# Editing a minibinder against an ERCC4 domain

A phenylalanine on one helix of the target offers a broad, water-avoiding ring for a partner to lean on. Nearby lie a valine, leucines, arginines and several acidic side chains. This mixed surface belongs to an ERCC4 domain-containing protein from a Thermoleophilaceae bacterium, and the design facing it is a helical minibinder of 91 residues.

Target sequence: MDTRERYPYRFAGRPVERPRVALPAGDYAVRDGDRVVAAVERKTLENFATSAVDGSIGLQMTELATLEAAAVVVEGRYSELFKLERVEAGFVPELVARLQVRHPGVPIVFAESRKLAEEWTYRFLARASVELGTGL

Starting binder: QSRRLELIMEFQDINEKIYYLIMRIEAEGEVDPEEKKRIKRLFKRLRYIVRKFPKSENGPNYYDYLKRSIEAVAKKFRKVMKKIRKRRKRQ

Predicted structure:
Amino acid sequence: MDTRERYPYRFAGRPVERPRVALPAGDYAVRDGDRVVAAVERKTLENFATSAVDGSIGLQMTELATLEAAAVVVEGRYSELFKLERVEAGFVPELVARLQVRHPGVPIVFAESRKLAEEWTYRFLARASVELGTGL
Amino acid sequence: QSRRLELIMEFQDINEKIYYLIMRIEAEGEVDPEEKKRIKRLFKRLRYIVRKFPKSENGPNYYDYLKRSIEAVAKKFRKVMKKIRKRRKRQ
């Protein structure tokens, strides 16, 4: 279970709940009763890059794609993927293009920083809560 | 682009297919012999890709990353198969 289970991002005015059990995918979620309807998986730039190479992000995106709203949020800039030292040049940008084309319903968002990733995640999940009618 | 990237992509395709099949088996609660045989063949292909992965003196060694990825999916498979065997014994 993610250690930030108890609303580590501030989600003003919307019921953003975390289940007491492990989430099927993503670090943050919105629920409709017992069903998770929206989720965001958060990655540092380095963790994203390694997960793109070993394929674990692809598995996570497959699970996220079953939700009505989902995204991967990366705490870094797309340009930094071209400057990574621990992977061959050009590998991660090519794998990202492949991931996005294969999972068109799960955007990969390069939010530049942790602070902006938190802001983007809040706005995404708050809007998903409104649009998906959670809390009935 | 490079042969190494092509093998990484092939590895990921097979690994994702195995994962999808495991998820479907878990949801349905049963597996037929042909489906189980298909999963075993796919695992064999993954292990072959890792074993034959081209080495590079000037590039990263991806062996540990790929091996850990296989083991993660294999662990999920064993858990699901254990659940199915328990259900059959209780019937």

Every structure and binding outcome here is a model's prediction, not a measurement.

At the start, the binder's first helix supplies most of the interface. Its L5 and I8 rest against target F91, its Q12 hydrogen-bonds to the backbone of target A52 and V53, and its D13 forms salt bridges with target R98 and R102. A loop and the third helix add further contacts. In each round, a script makes substitutions in the best design so far, called the incumbent.

## Round 1: L5A+D13E+Y65F

With L5A+D13E+Y65F, predicted binding is much weaker. Alanine shortens a side chain that lay against target F91, E94 and L95, while glutamate lengthens the acid paired with target R98 and R102. Phenylalanine removes the hydroxyl from a third-helix tyrosine that only grazed the target. The variant has no reliable placement, so its contacts cannot tell us which change matters.

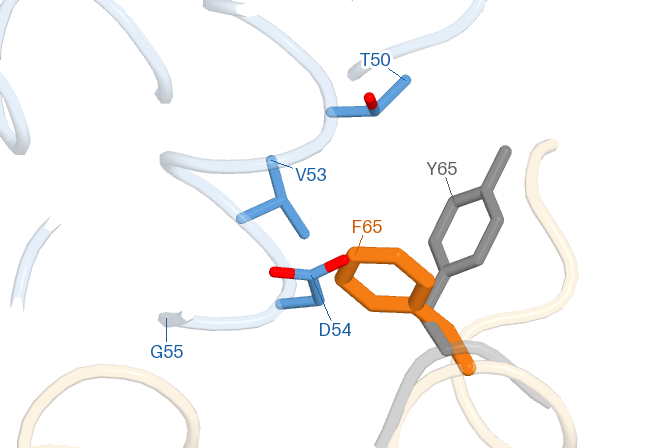
Y65F near target T50, V53, D54 and G55, with the variant overlaid on the earlier pose, the old side chain in gray, the new in orange and target residues in blue. Throughout, dashed lines are the polar contacts of just the one model drawn; the text counts only contacts that most of the models share.

## Round 2: Q1W+L5Y+M9Y

The calculation disfavors Q1W+L5Y+M9Y. These substitutions put large aromatics near the binder's N-terminus, where Q1 skimmed target F91, L5 lay against it, and M9 met target L95 and R98. Crowding is a plausible cause, but the modelled arrangement is too uncertain to show it.

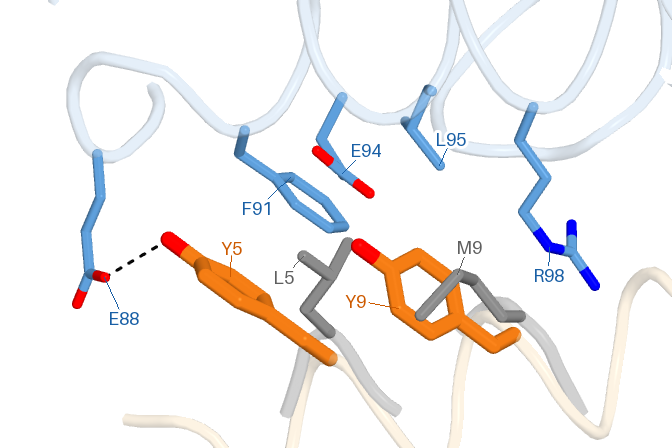
M9Y and L5Y beside target E88, F91, E94, L95 and R98.

## Round 3: R4A

Predicted affinity decreases with R4A. The arginine, early in the first helix, forms a salt bridge with target E88 and leans on target F91, whereas alanine only brushes that ring. Binder Y62 also loses a hydrogen bond to target E88. In this design, arginine's charge and reach appear to help hold the target's acidic loop.

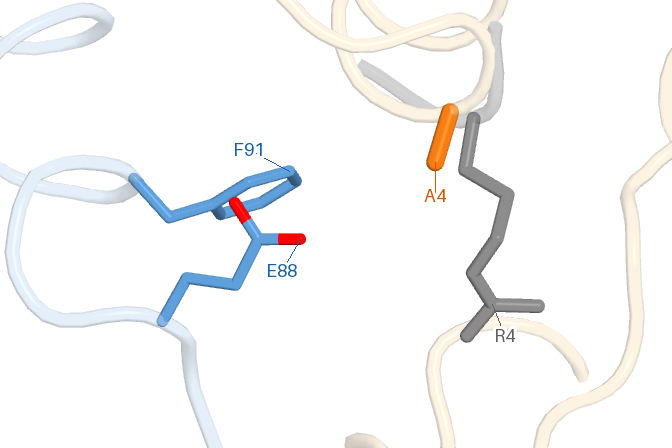
R4A opposite target E88 and F91.

## Round 4: L5I+V73P

L5I+V73P is predicted to destabilize the complex greatly, and no dependable pose emerges. Isoleucine keeps a hydrocarbon beside target F91 but changes its branching. Binder V73 hardly reaches target L59, yet it sits within the third helix, where proline cannot donate the usual backbone hydrogen bond. A disrupted helix is a reasonable suspicion, though the pair does not isolate it.

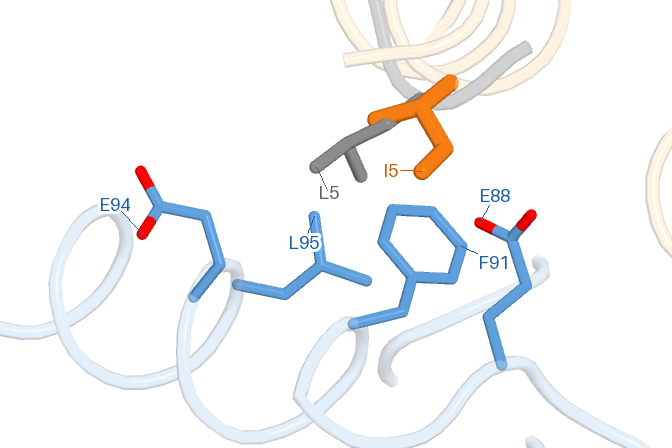
L5I with target E88, F91, E94 and L95.

## Round 5: Q12Y+E16D

Q12Y+E16D sharply lowers predicted affinity. In the incumbent, the amide of binder Q12 hydrogen-bonds to target R98 and the backbone of target A52 and V53, an arrangement a bulky tyrosine would probably struggle to copy. Aspartate also shortens the side chain resting on target L59. The model cannot place this variant with confidence, and either substitution could contribute.

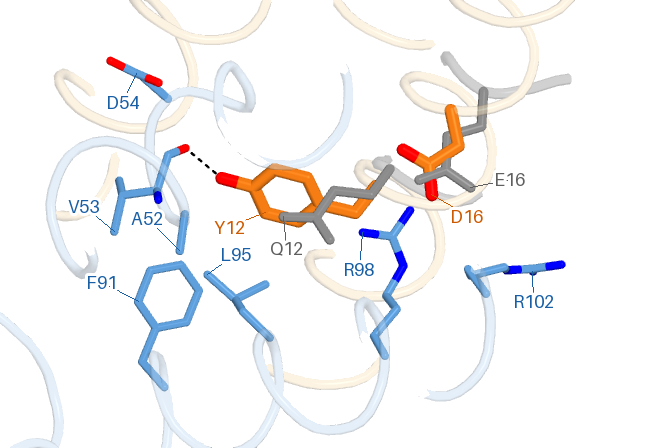
Q12Y and E16D among target A52, V53, D54, F91, L95, R98 and R102.

## Round 6: Y62F

Predicted binding is weaker for Y62F. This tyrosine in the binder's loop touches target V53 and F91 and hydrogen-bonds to both the backbone and side chain of target E88. Phenylalanine loses those bonds and settles against target V53 and V87, while binder P60 slips away from target R86 and V87. Only a hydroxyl has been removed, which suggests that it helps position the loop.

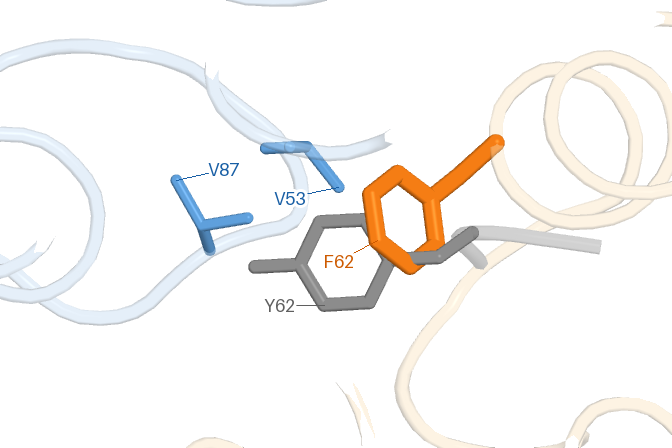
Y62F by target V53 and V87, with the old binder overlaid on the new pose.

## Round 7: L5N+D13E+M23N

L5N+D13E+M23N is strongly disfavored by the calculation. Along the first helix, a polar amide replaces the leucine beside target F91, the acid facing target R98 and R102 grows longer, and a methionine with no stable contact is exchanged. No trustworthy pose results. D13E has now appeared in two heavy losses, but always with other substitutions, so its role is unproven.

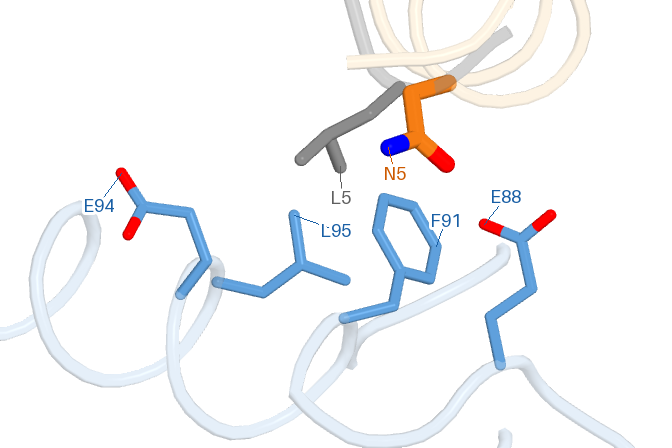
L5N facing target E88, F91, E94 and L95.

## Round 8: Y65N

Predicted affinity increases with Y65N, and this variant replaces the starting design as the incumbent. The tyrosine on the third helix only skimmed target T50, V53 and D54, while the smaller asparagine fits against D54.

The effects spread. Binder Y62 gains a hydrogen bond to target E46, binder E16 gains one to target T62, and the backbone of binder N58 bonds to target R86, although binder R4 and P60 give up some packing. Removing the bulky ring may let the neighboring loop settle differently.

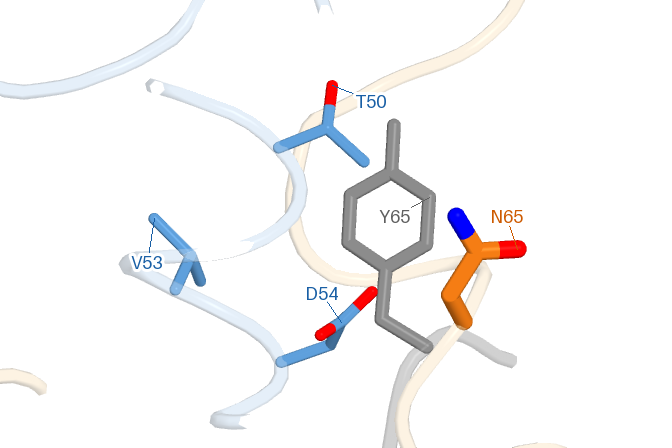
Y65N alongside target T50, V53 and D54.

## Round 9: M9L

M9L weakens predicted binding. Methionine lies against target R98, with a backbone hydrogen bond to the same residue, and leucine keeps only the packing. Binder E16 meanwhile trades its bond to target T62 for salt bridges with target R98 and R102. The flexible, unbranched methionine may seat the first helix better, and new salt bridges evidently do not guarantee a gain.

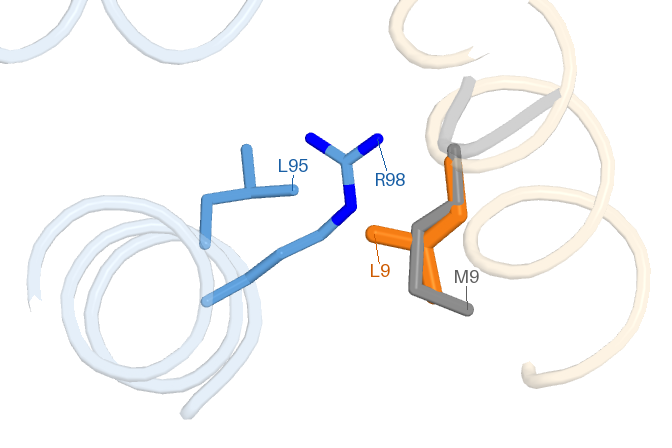
M9L next to target L95 and R98.

## Round 10: S2R+N61Y+Y62N

The combination S2R+N61Y+Y62N is predicted to destabilize the complex. In the incumbent, binder Y62 nestles among target A49, T50, V53, L84 and V87 and hydrogen-bonds to target E46. Asparagine there makes no lasting contact, nor does arginine at binder position 2.

The new binder Y61 does reach target V53, V87 and F91, but binder Y63 loses its packing and N58 its backbone bond. A tyrosine one step along the loop seems unable to replace the original.

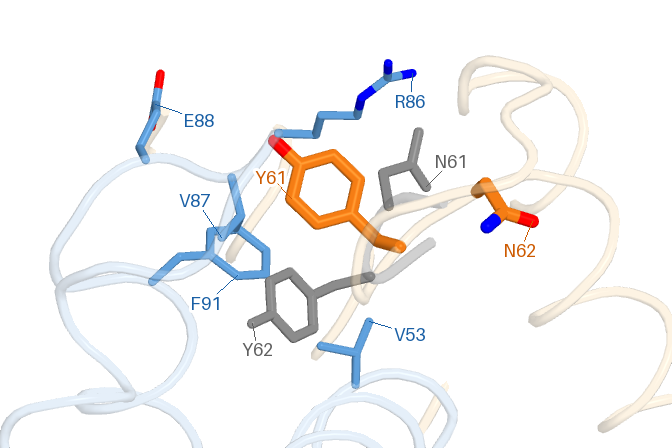
Y62N and N61Y near target V53, R86, V87, E88 and F91, with the old binder superimposed on the new pose.

## Round 11: L5G+F11W+L66G

Predicted affinity falls steeply with L5G+F11W+L66G. The glycines remove side chains that met target F91 and D54, and tryptophan enlarges a residue that scarcely reached target D54. Glycine also tends to loosen helices, here the first and third. Without a credible pose, lost packing, added bulk and a softer fold all remain possible explanations.

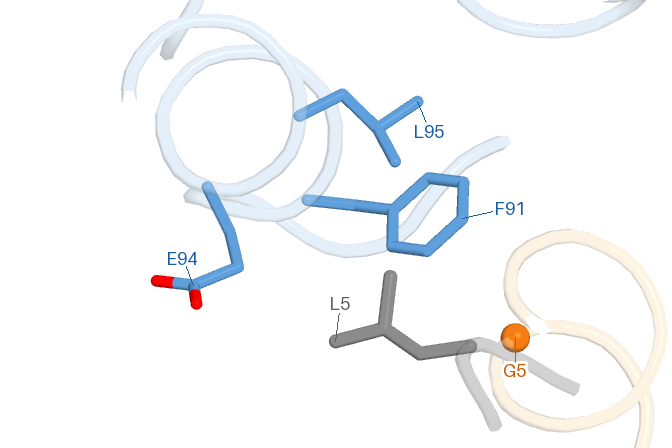
L5G across from target F91, E94 and L95.

## Round 12: G59Y

G59Y is disfavored by the calculation. The loop glycine made only glancing contact with target R86, whereas tyrosine lies along target E85, R86 and V87 and bonds to the backbone of E85. However, binder Y62 loses its hold on target E46 and A49 and picks up target F91. The likely lesson is that added contacts can cost more than they bring when they displace a well-seated neighbor.

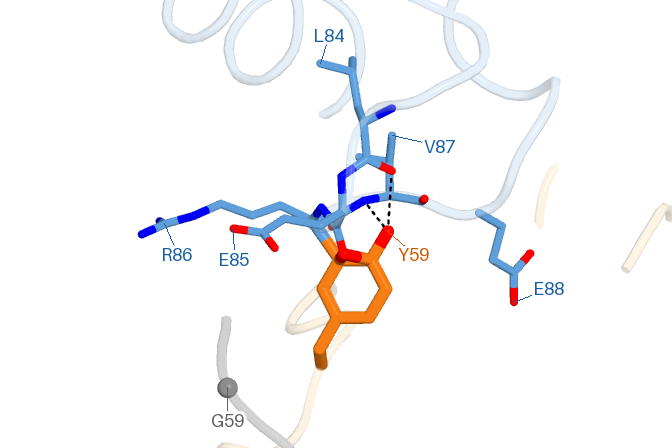
G59Y beside target L84 through E88, with the old binder aligned to the new pose.

## Round 13: K37R

K37R leaves predicted binding essentially unchanged. The position is on the binder's second helix, and neither side chain makes a persistent contact with the target. That fits a swap that preserves charge away from the interface. The incumbent keeps its lysine and still carries only Y65N.

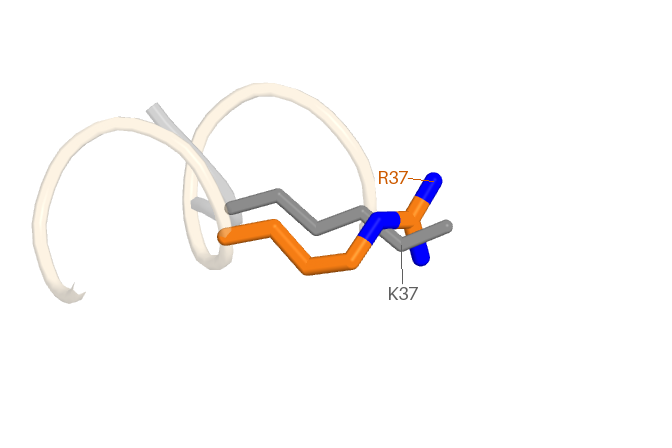
K37R, with no target residue near enough to draw.

## Round 14: L5S+N15Q+E16N

Predicted binding is much stronger with L5S+N15Q+E16N, and all three first-helix substitutions enter the incumbent. Serine gives up leucine's packing on target E94 and L95, but still touches target F91 and adds a hydrogen bond to target E88. Glutamine reaches farther than the asparagine that grazed target L59, bonding to the backbone of target D54 and resting on G55 and L59.

Binder N16 largely withdraws, losing glutamate's bond to target T62. Elsewhere, binder M23 meets target T62 and binder K76 pairs with target E63, while binder M9 and Q12 lose hydrogen bonds to target R98. The new polar contacts may outweigh these losses, but no single substitution can take the credit. Leucine at position 5 proves dispensable here, despite the earlier losses that involved it.

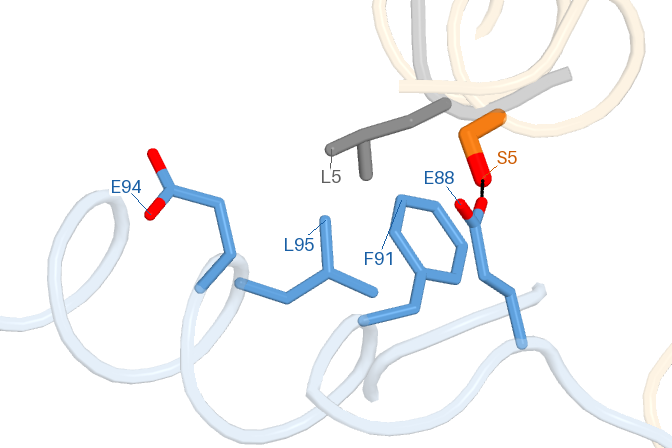
L5S near target E88, F91, E94 and L95.

## Round 15: Q1H+Y63M

The calculation heavily disfavors Q1H+Y63M. Binder Q1 had only faint contacts, while Y63 rested on target V53, and neither replacement engages the target steadily. The binder's loop also loses the bonds from N58 to target R86 and from Y62 to target E46. The ring at position 63 may brace that loop, although a contribution from histidine cannot be excluded.

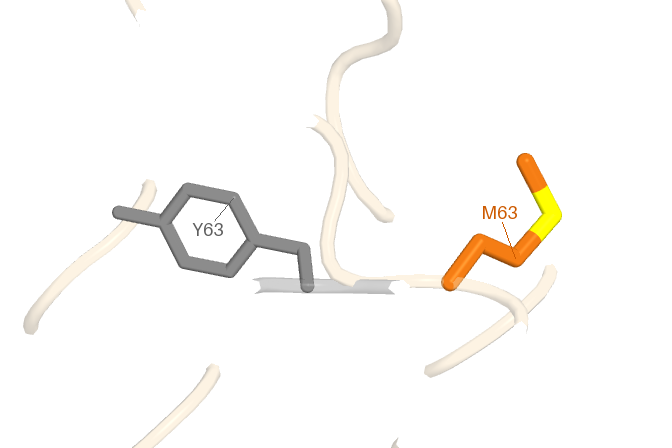
Y63M, with the old binder overlaid on the new pose and no target residue close enough to show.

## Round 16: Q1M+A72I

Q1M+A72I is predicted to stabilize the complex, and both substitutions are kept. At the N-terminus, methionine lies against target F91, which glutamine only brushed. On the third helix, isoleucine reaches target L59 where alanine had no consistent contact, and binder V73 joins it. Extra hydrophobic cover at either site, or both, could account for the gain.

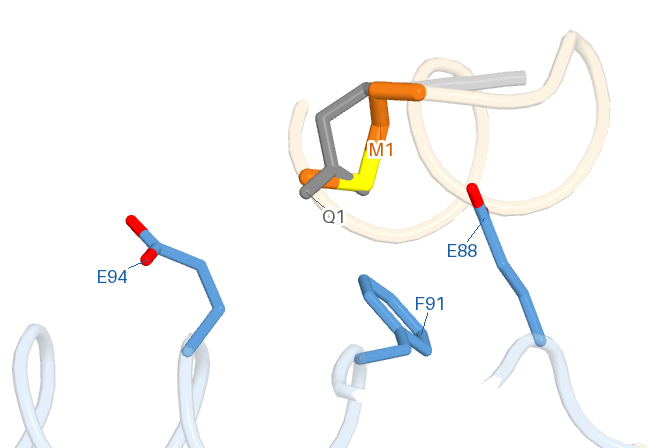
Q1M beside target E88, F91 and E94.

## The resulting design: Q1M+L5S+N15Q+E16N+Y65N+A72I

The best design combines the substitutions from rounds 8, 14 and 16. Its predicted binding is much stronger than that of the starting design, and its interface is modelled with confidence.

Final binder: MSRRSELIMEFQDIQNKIYYLIMRIEAEGEVDPEEKKRIKRLFKRLRYIVRKFPKSENGPNYYDNLKRSIEIVAKKFRKVMKKIRKRRKRQ

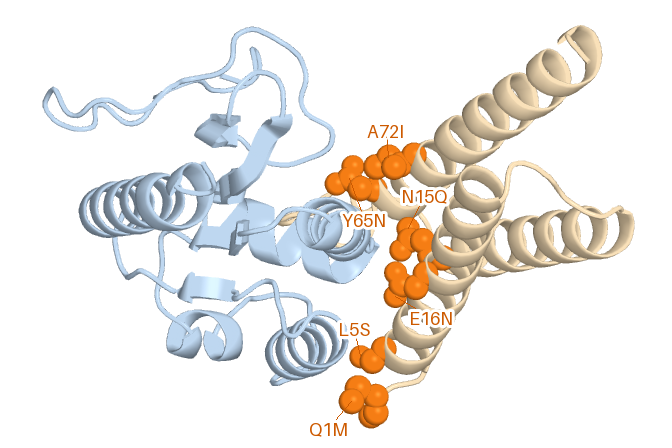
The whole final complex, with the target in pale blue, the binder in pale orange and side chains that differ from the start as orange spheres.

## What this target wants from a binder

The predictions favor nonpolar cover for target F91, supplied by binder M1, I8 and M9, and for target L59, supplied by binder Y19, I72 and V73. Between these patches, glutamines at binder positions 12 and 15 and serine at 69 hydrogen-bond to the target backbone from A52 to D54. Beside target D54, a compact asparagine at binder position 65 is preferred to tyrosine.

Around this center, the favored design matches the target's charges with polar partners. Binder D13 faces target R98 and R102, binder Y19 and K76 engage target E63, and binder S2 and S5 bond to target E88. Many of these pairings are seen in the model without being tested individually. In the binder's loop, the predictions favor tyrosine at 62, with its ring enclosed and a hydrogen bond to target E46, and probably an aromatic neighbor at 63.

The calculations argue against removing that tyrosine's hydroxyl, putting a bulky ring at binder position 59 or exchanging M9 for leucine. Trimming binder R4 is also disfavored, at least in the starting design. More tentatively, they discourage proline or glycine in the contacting helices, a large aromatic at position 12 and a longer acid at 13. They tend to reward added contacts when the binder's loop stays seated against the target.